# Mutating a helical minibinder against a Clp R domain-containing protein

The target was a Clp R domain-containing protein from Actinomycetes, or possibly one domain of it: MFGLDKSPFAVAVKAAMDEARQRGDRRMGTEHLLLGLLRDPSGPPARALGVDARTARAALASLDRAALRAIGLDPGDTPPGGTRKHPPIPGTALTSGARAVINQAVKATDRKSRDRTGPAALLRALLDQRHPDPAAALIDHLGLDRATVRTRLES

The starting design was an 86-residue minibinder: SVDDPEVLSDYTDELMLVYVLSSGSTEDMVKEGVKQMKKNGLTKKEMLKVAKAAKANAKDNMTAPKYRKEFKEYLSELIKHLKKMN

In silico complex, binder last:
């Protein structure tokens, strides 16, 4: 999509778009932004979160299955997600939550330093989200303490 | 179709992402915006509708006044470019 920019911020958002595509989701949401940050295990957000991308993806799949069961739809043994045909619209559409989180991260950074500070700002914005936000649900399902993650992010 | 408000919003989000993910000049962002909209199969008329909608909704997409001003400048240049295309 935006092949000329190699900044960690651009890489994280592109990774989130790829997570949404791999799941067959129509829109990139806050849950995918969290997964995108975890794709760089040496980056400040992944170190602060203290979980790997594989664990987080499994937790999200578990939330998908729980949500389906709550409304009486049992997917059986088939994992949720899978490949879906996207409508003919731009590459990855955003949820309103993802748009808000990206804007919050942009506001918290200088454009010239966004490549260095953007991923941490994105995680801070995700940690501010509350129920029923999908990233908030994922953070809770992973058993993560937001205060602890914030403290690690600052170190 | 860009006549569907939800689809239009998705295309305007793509133009916002061009701005936030780019470290290039306004000219670079204009070129990238046109490239993305052409890859989506939009006609010149449709591309203009998307760019104008993005500019009209910039307050909702860019909350900081400095970045909103820069985002609107990029979109103004994009609109000028699109009007000159054949």
């Amino acid at each position: 999509m935006f092949g000329l920019d190699k900044s960690p911020f651009a890489v994280a958002v592109k990774a989130a778009m790829d997570e949404a595509r791999q799941r067959g989701d129509r829109r990139m949401g806050t849950e995918h932004l969290l997964l995108g940050l975890l794709r760089d295990p040496s980056g400040p957000p992944a170190r602060a979160l203290g979980v790997d991308a594989r664990t987080a993806r499994a937790a999200l799949a578990s939330l998908d299955r729980a949500a389906l069961r709550a409304i009486g739809l049992d997917p059986g043994d088939t994992p949720p997600g899978g490949t879906r045909k996207h409508p003919p619209i731009p590459g990855t559409a955003l949820t309103s939550g993802a748009r808000a989180v990206i804007n919050q991260a942009v506001k918290a950074t200088d454009r010239k330093s966004r490549d260095r500070t953007g991923p941490a700002a994105l995680l801070r914005a995700l940690l501010d989200q509350r129920h029923p936000d999908p990233a908030a649900a994922l953070i809770d399902h992973l058993g993560l303490d937001r205060a602890t993650v914030r403290t690690r992010l600052e170190s | 179709s860009v006549d569907d408000p939800e689809v239009l919003s998705d295309y305007t989000d793509e133009l916002m992402l061009v701005y936030v993910l780019s470290s290039g000049s306004t000219e670079d962002m204009v070129k990238e915006g046109v490239k993305q909209m052409k890859k989506n199969g939009l006609t010149k008329k449709e591309m203009l509708k998307v760019a104008k909608a993005a500019k009209a909704n910039a307050k909702d997409n860019m909350t900081a006044p400095k970045y909103r001003k820069e985002f609107k400048e990029y979109l103004s240049e994009l609109i000028k470019h699109l009007k000159k295309m054949n």

The site on the target combined a hydrophobic patch (Phe2, Phe9, Ala10, Val13, Leu94 and Val106) with basic residues, including Arg27, Arg99 and Arg111. The binder met it mainly through helix 1. All structures were models, and computation rather than experiment determined whether a mutation strengthened, weakened or maintained binding.

## Round 1: M29Q

Met29, in binder helix 2, only grazed target Arg111. With glutamine there, the design was predicted to bind better and became the best design so far. Gln29 had no stable target contact, so its own interactions did not explain the gain. Elsewhere, binder Tyr67 gained a hydrogen bond to target Arg114, while binder Tyr19 lost its packing and backbone hydrogen bond with target Arg111.

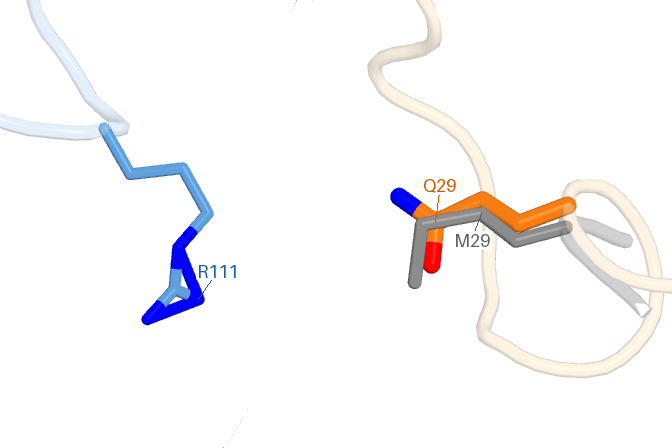
M29Q beside target Arg111, with the old side chain in gray, the new in orange and the target in blue. These views use one predicted model apiece and draw its polar contacts as dashes; the text follows the consensus of the predictions, so the two can differ.

## Round 2: Y67K

Tyr67, in binder helix 4, lay against target Val106 and hydrogen-bonded to Arg114 and the backbones of Thr109 and Arg111. The lysine variant was predicted to bind far worse. It kept only the Val106 and Thr109 contacts, and the binder shifted position. A positive charge placed near target Arg114 probably compounded the loss of hydrogen bonds.

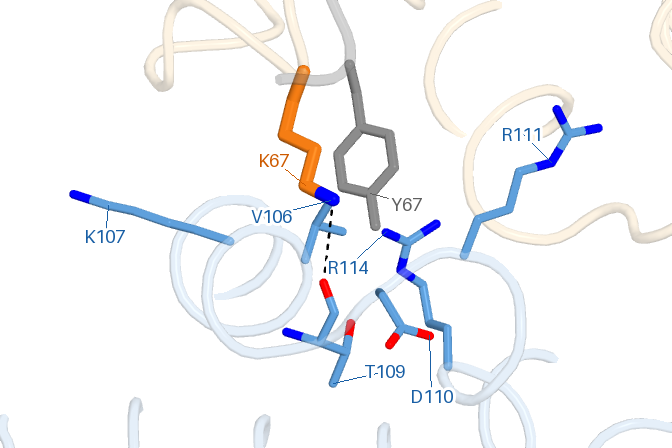
Y67K with target Val106, Thr109, Arg111 and Arg114.

## Round 3: D10M and L21F

In binder helix 1, Asp10 formed a salt bridge with target Arg27 and touched Ile89, Pro90 and Ala93, while Leu21 sat among target Phe2, Phe9, Ala10 and Val13. Mutating both gave much worse predicted binding. Met10 touched only target Gly91 and Ala93, and Phe21 exchanged target Phe2 for Leu4. The larger ring may have fitted poorly, but the two effects could not be separated.

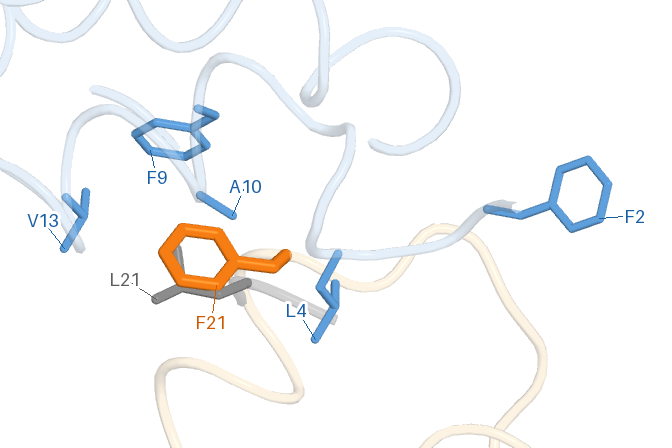
L21F among target Phe2, Leu4, Phe9, Ala10 and Val13.

## Round 4: E6D and D13P

Binder Glu6 and Asp13, both in helix 1, formed salt bridges with target Arg27 and Arg99 respectively, and Asp13 also touched target Leu94. The double mutant was predicted to bind far worse. Both bridges disappeared, although Pro13 still met Leu94. Aspartate may have been too short at position 6, and proline, lacking a backbone amide hydrogen, may have disturbed the helix.

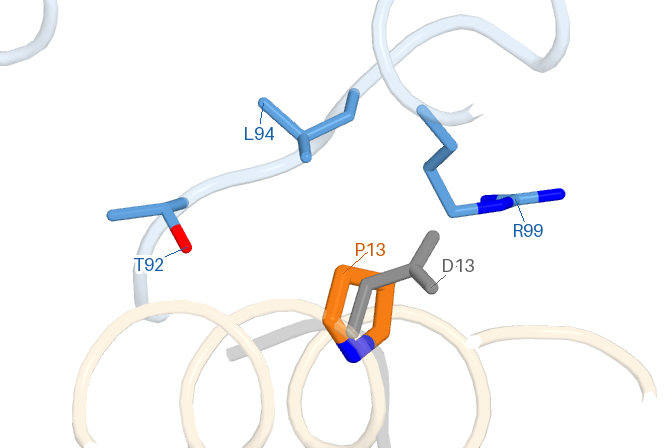
D13P with target Thr92, Leu94 and Arg99.

## Round 5: L17V

Leu17, in binder helix 1, rested against target Phe2 and Leu94. Valine made predicted binding far worse. The binder could no longer be placed reliably, leaving no contacts to interpret. Plausibly, the shorter, β-branched side chain could not span the two hydrophobic partners and suited the helix less well.

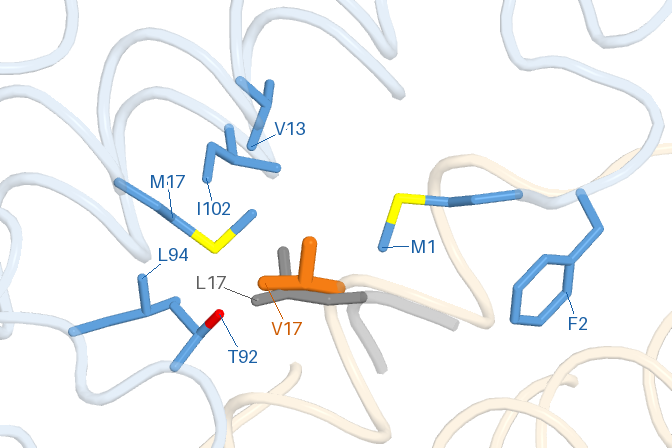
L17V with target residues including Phe2, Val13 and Leu94.

## Round 6: N61W

Asn61, in binder helix 3, hydrogen-bonded through its backbone to target Asn103. With tryptophan, the design was expected to bind much worse. Trp61 leaned on target Arg99 and lost that bond, while binder Asp10 and Asn40 lost contact with target Pro90. Accommodating the bulky indole may have unsettled the wider interface.

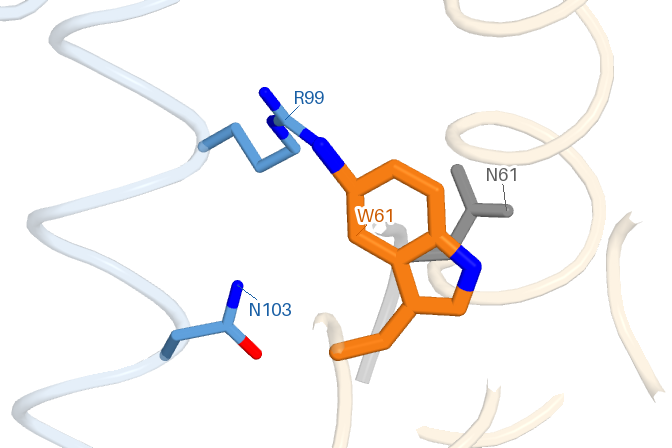
N61W with target Arg99 and Asn103.

## Round 7: M16F and N61L

Met16, in binder helix 1, only brushed target Leu94, Arg99, Ile102 and Asn103, while binder Asn61 made its backbone bond to Asn103. This pair of mutations was predicted to bind better, and both joined M29Q in the best design so far. Phe16 settled against target Leu94, Ile102 and Asn103, Leu61 preserved the backbone bond, and binder Asp13 gained a hydrogen bond to the Leu94 backbone. The ring probably filled a loosely packed space, although neither mutation was tested alone.

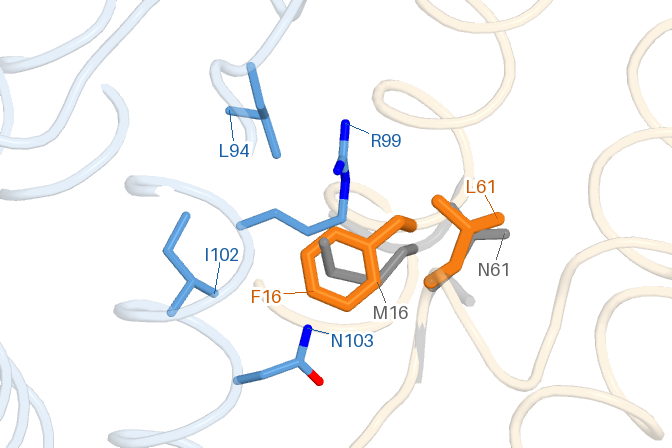
M16F and N61L with target Leu94, Arg99, Ile102 and Asn103.

## Round 8: D10S

Binder Asp10 now paired with target Arg26 and Arg27 and touched Ile89 and Ala93. Serine left predicted binding about the same and was not retained. Ser10 lost both salt bridges but hydrogen-bonded to the backbone of target Pro90 and, through its own backbone, to that of Thr92. These loop contacts may have compensated for the missing charge.

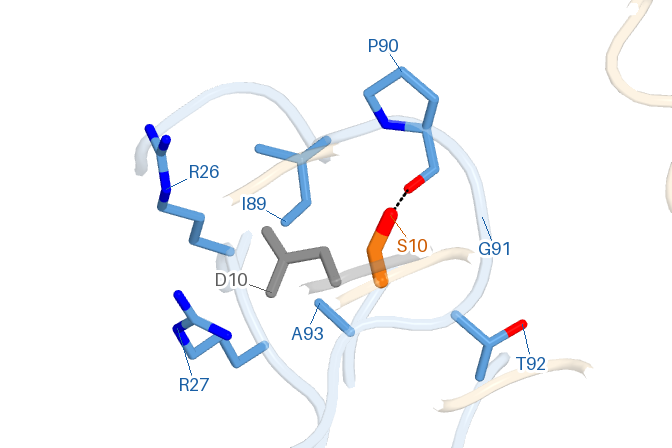
D10S with target Arg26, Arg27 and the loop from Ile89 to Ala93.

## Round 9: F16H and V20Y

Binder Phe16 covered target Leu94, Ile102 and Asn103, and Val20, one helical turn along, touched target Phe9 and Val106. Replacing both gave a design predicted to bind far worse. His16 and Tyr20 each hydrogen-bonded to target Asn103, but position 16 lost its packing and Tyr20 traded target Phe9 for Ile102. Polar bonds apparently made poor substitutes for the hydrophobic fit.

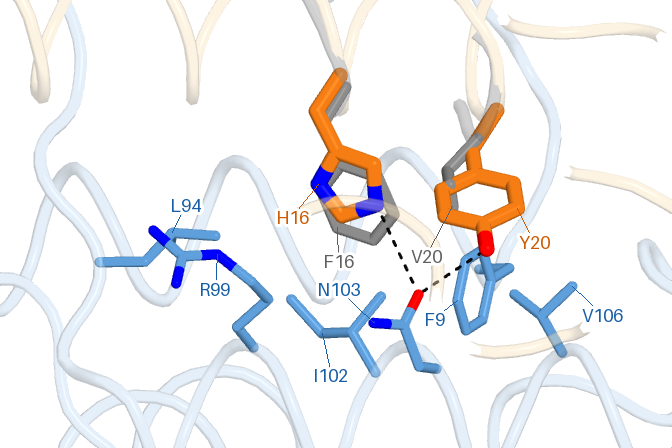
F16H and V20Y with target Phe9, Leu94, Ile102, Asn103 and Val106.

## Round 10: T63H and A64F

In a binder loop, the Thr63 backbone bonded to target Asn103, and Ala64 touched target Lys107. Enlarging both side chains scarcely altered predicted binding, and neither was kept. Both contacts persisted, and His63 added packing against target Ala100 and Asn103. Binder Lys66, however, lost its hold on target Lys107, perhaps offsetting any benefit.

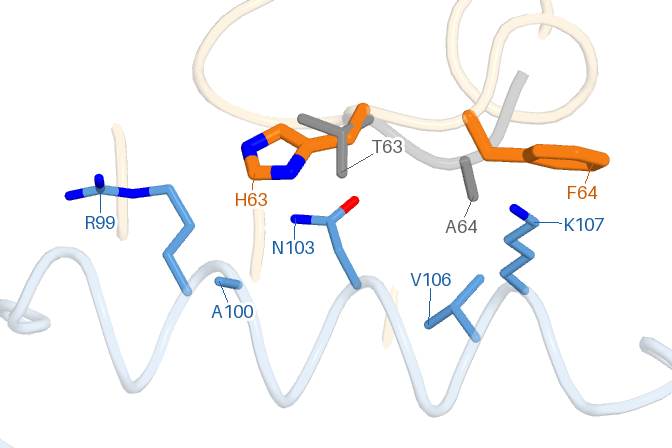
T63H and A64F with target Ala100, Asn103 and Lys107.

## Round 11: E14Q

Glu14, in binder helix 1, lay against target Thr92. The glutamine variant was predicted to bind about equally well and was set aside. Gln14 made the same contact, suggesting that the charge mattered little here.

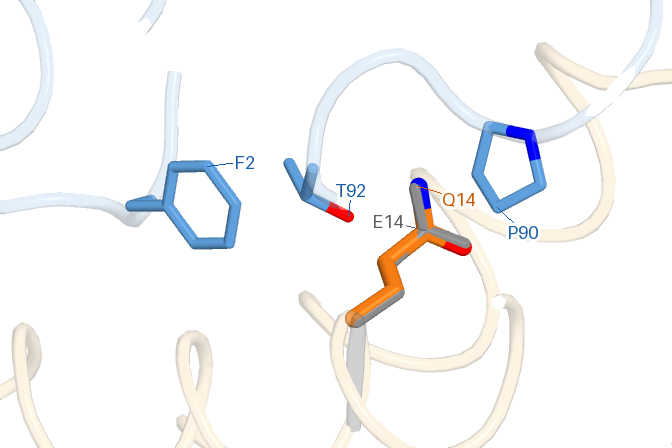
E14Q with target Phe2, Pro90 and Thr92.

## Round 12: Y11F

Tyr11, also in binder helix 1, rested on target Pro90. Removing its hydroxyl left computed binding essentially unchanged, so tyrosine stayed. Phe11 still met Pro90, consistent with the aromatic ring supplying that contact.

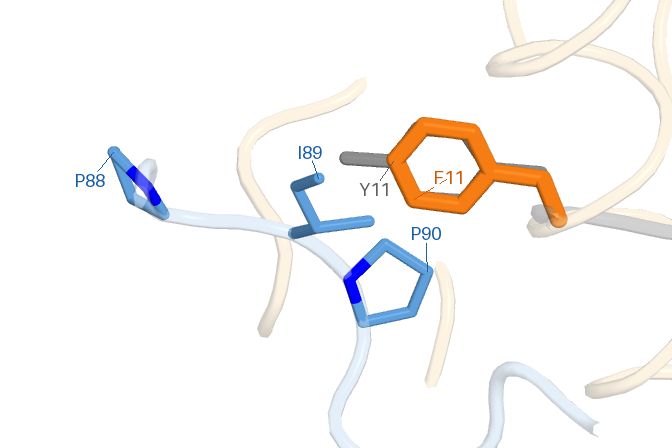
Y11F with target Pro88, Ile89 and Pro90.

## Round 13: K35R

Lys35, in binder helix 2, had no persistent target contact. With arginine, the design was predicted to bind neither better nor worse, and lysine remained. Arg35 only skimmed target Met1 and Gly3, probably too lightly to matter.

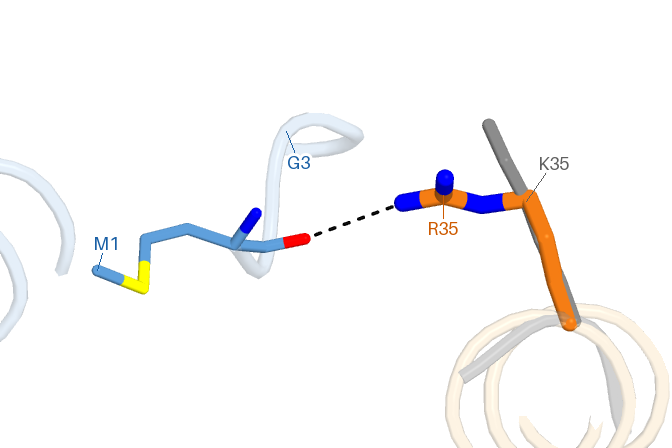
K35R with target Met1 and Gly3.

## Round 14: D13E and L21F

Binder Asp13 paired with target Arg99 and both touched Leu94 and bonded to its backbone, while binder Leu21 contacted target Phe2, Phe9, Ala10 and Val13. Together the mutations were predicted to worsen binding. Glu13 kept the salt bridge but lost the hydrogen bond, Phe21 again swapped target Phe2 for Leu4, and binder Phe16 lost contact with target Leu94. Either larger side chain could have disturbed the seating of helix 1.

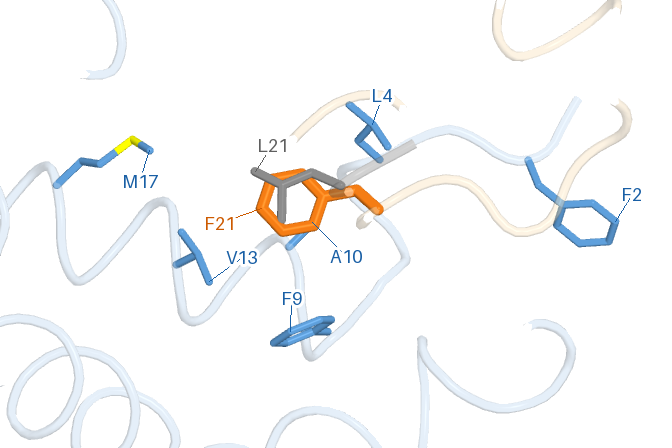
L21F with target Phe2, Leu4, Phe9, Ala10, Val13 and Met17.

## Round 15: E70D

Glu70, in binder helix 4, formed a salt bridge with target Arg111. Shortening it to aspartate had little effect on predicted binding, and glutamate was kept. Asp70 made no lasting target contact, which suggested that the bridge was dispensable.

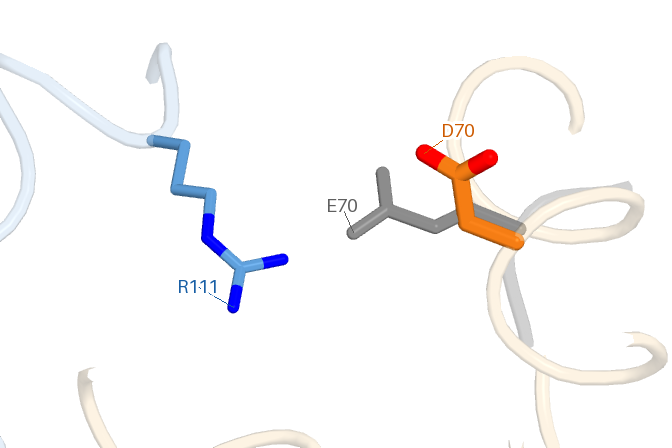
E70D with target Arg111.

## Round 16: F16V and E70Q

These mutations replaced binder Phe16, seated against target Leu94, Ile102 and Asn103, and binder Glu70, paired with target Arg111. The resulting design was predicted to bind far worse. Neither new residue held a target contact, and binder Asp13 lost its bond to the Leu94 backbone. Since E70D had removed the same salt bridge harmlessly, loss of the ring was the likelier cause.

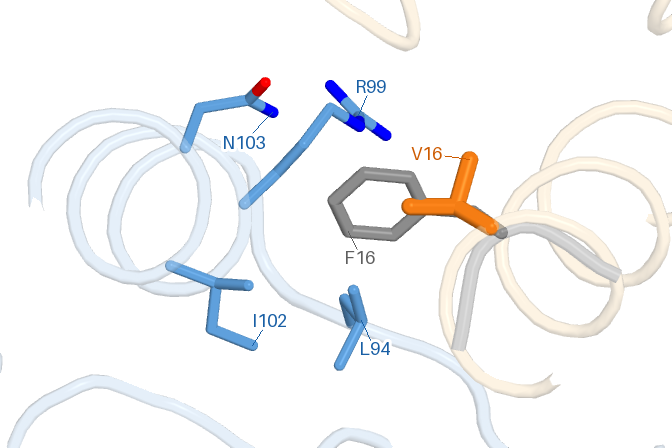
F16V with target Leu94, Arg99, Ile102 and Asn103.

## The design with M16F, M29Q and N61L

The best design overall carried M16F, M29Q and N61L. It had a confidently modelled interface and was predicted to bind far better than the start.

Its sequence was: SVDDPEVLSDYTDELFLVYVLSSGSTEDQVKEGVKQMKKNGLTKKEMLKVAKAAKANAKDLMTAPKYRKEFKEYLSELIKHLKKMN

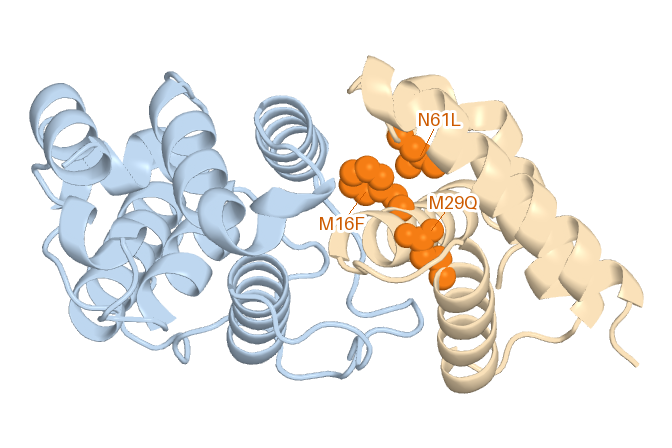
The final complex, with the target in pale blue, the binder in pale orange and the mutated side chains as orange spheres.

The predictions favored a closely fitted hydrophobic face on binder helix 1: phenylalanine at 16 against target Leu94 and Ile102, leucine at 17 spanning target Phe2 and Leu94, and valine at 20 and leucine at 21 beside target Phe9. Of these, only Leu17 was tested alone. Around that face, they favored binder Asp13, linking target Arg99 and the Leu94 backbone, and binder Tyr67, hydrogen-bonding to target Thr109, Arg111 and Arg114. Binder Gln29 helped for unclear reasons, while leucine at 61 preserved the backbone bond to target Asn103, and glutamate at 6 reached target Arg27.

Binder positions 10, 11, 14, 35, 63, 64 and 70 each tolerated a substitution, so not every salt bridge or added contact counted. The predictions argued against shortening Leu17, placing lysine at 67 near target Arg114, or putting tryptophan at 61. On the weaker evidence of paired mutations, they also disfavored small or polar residues at 16, aromatic rings at 20 or 21, and proline or glutamate at 13.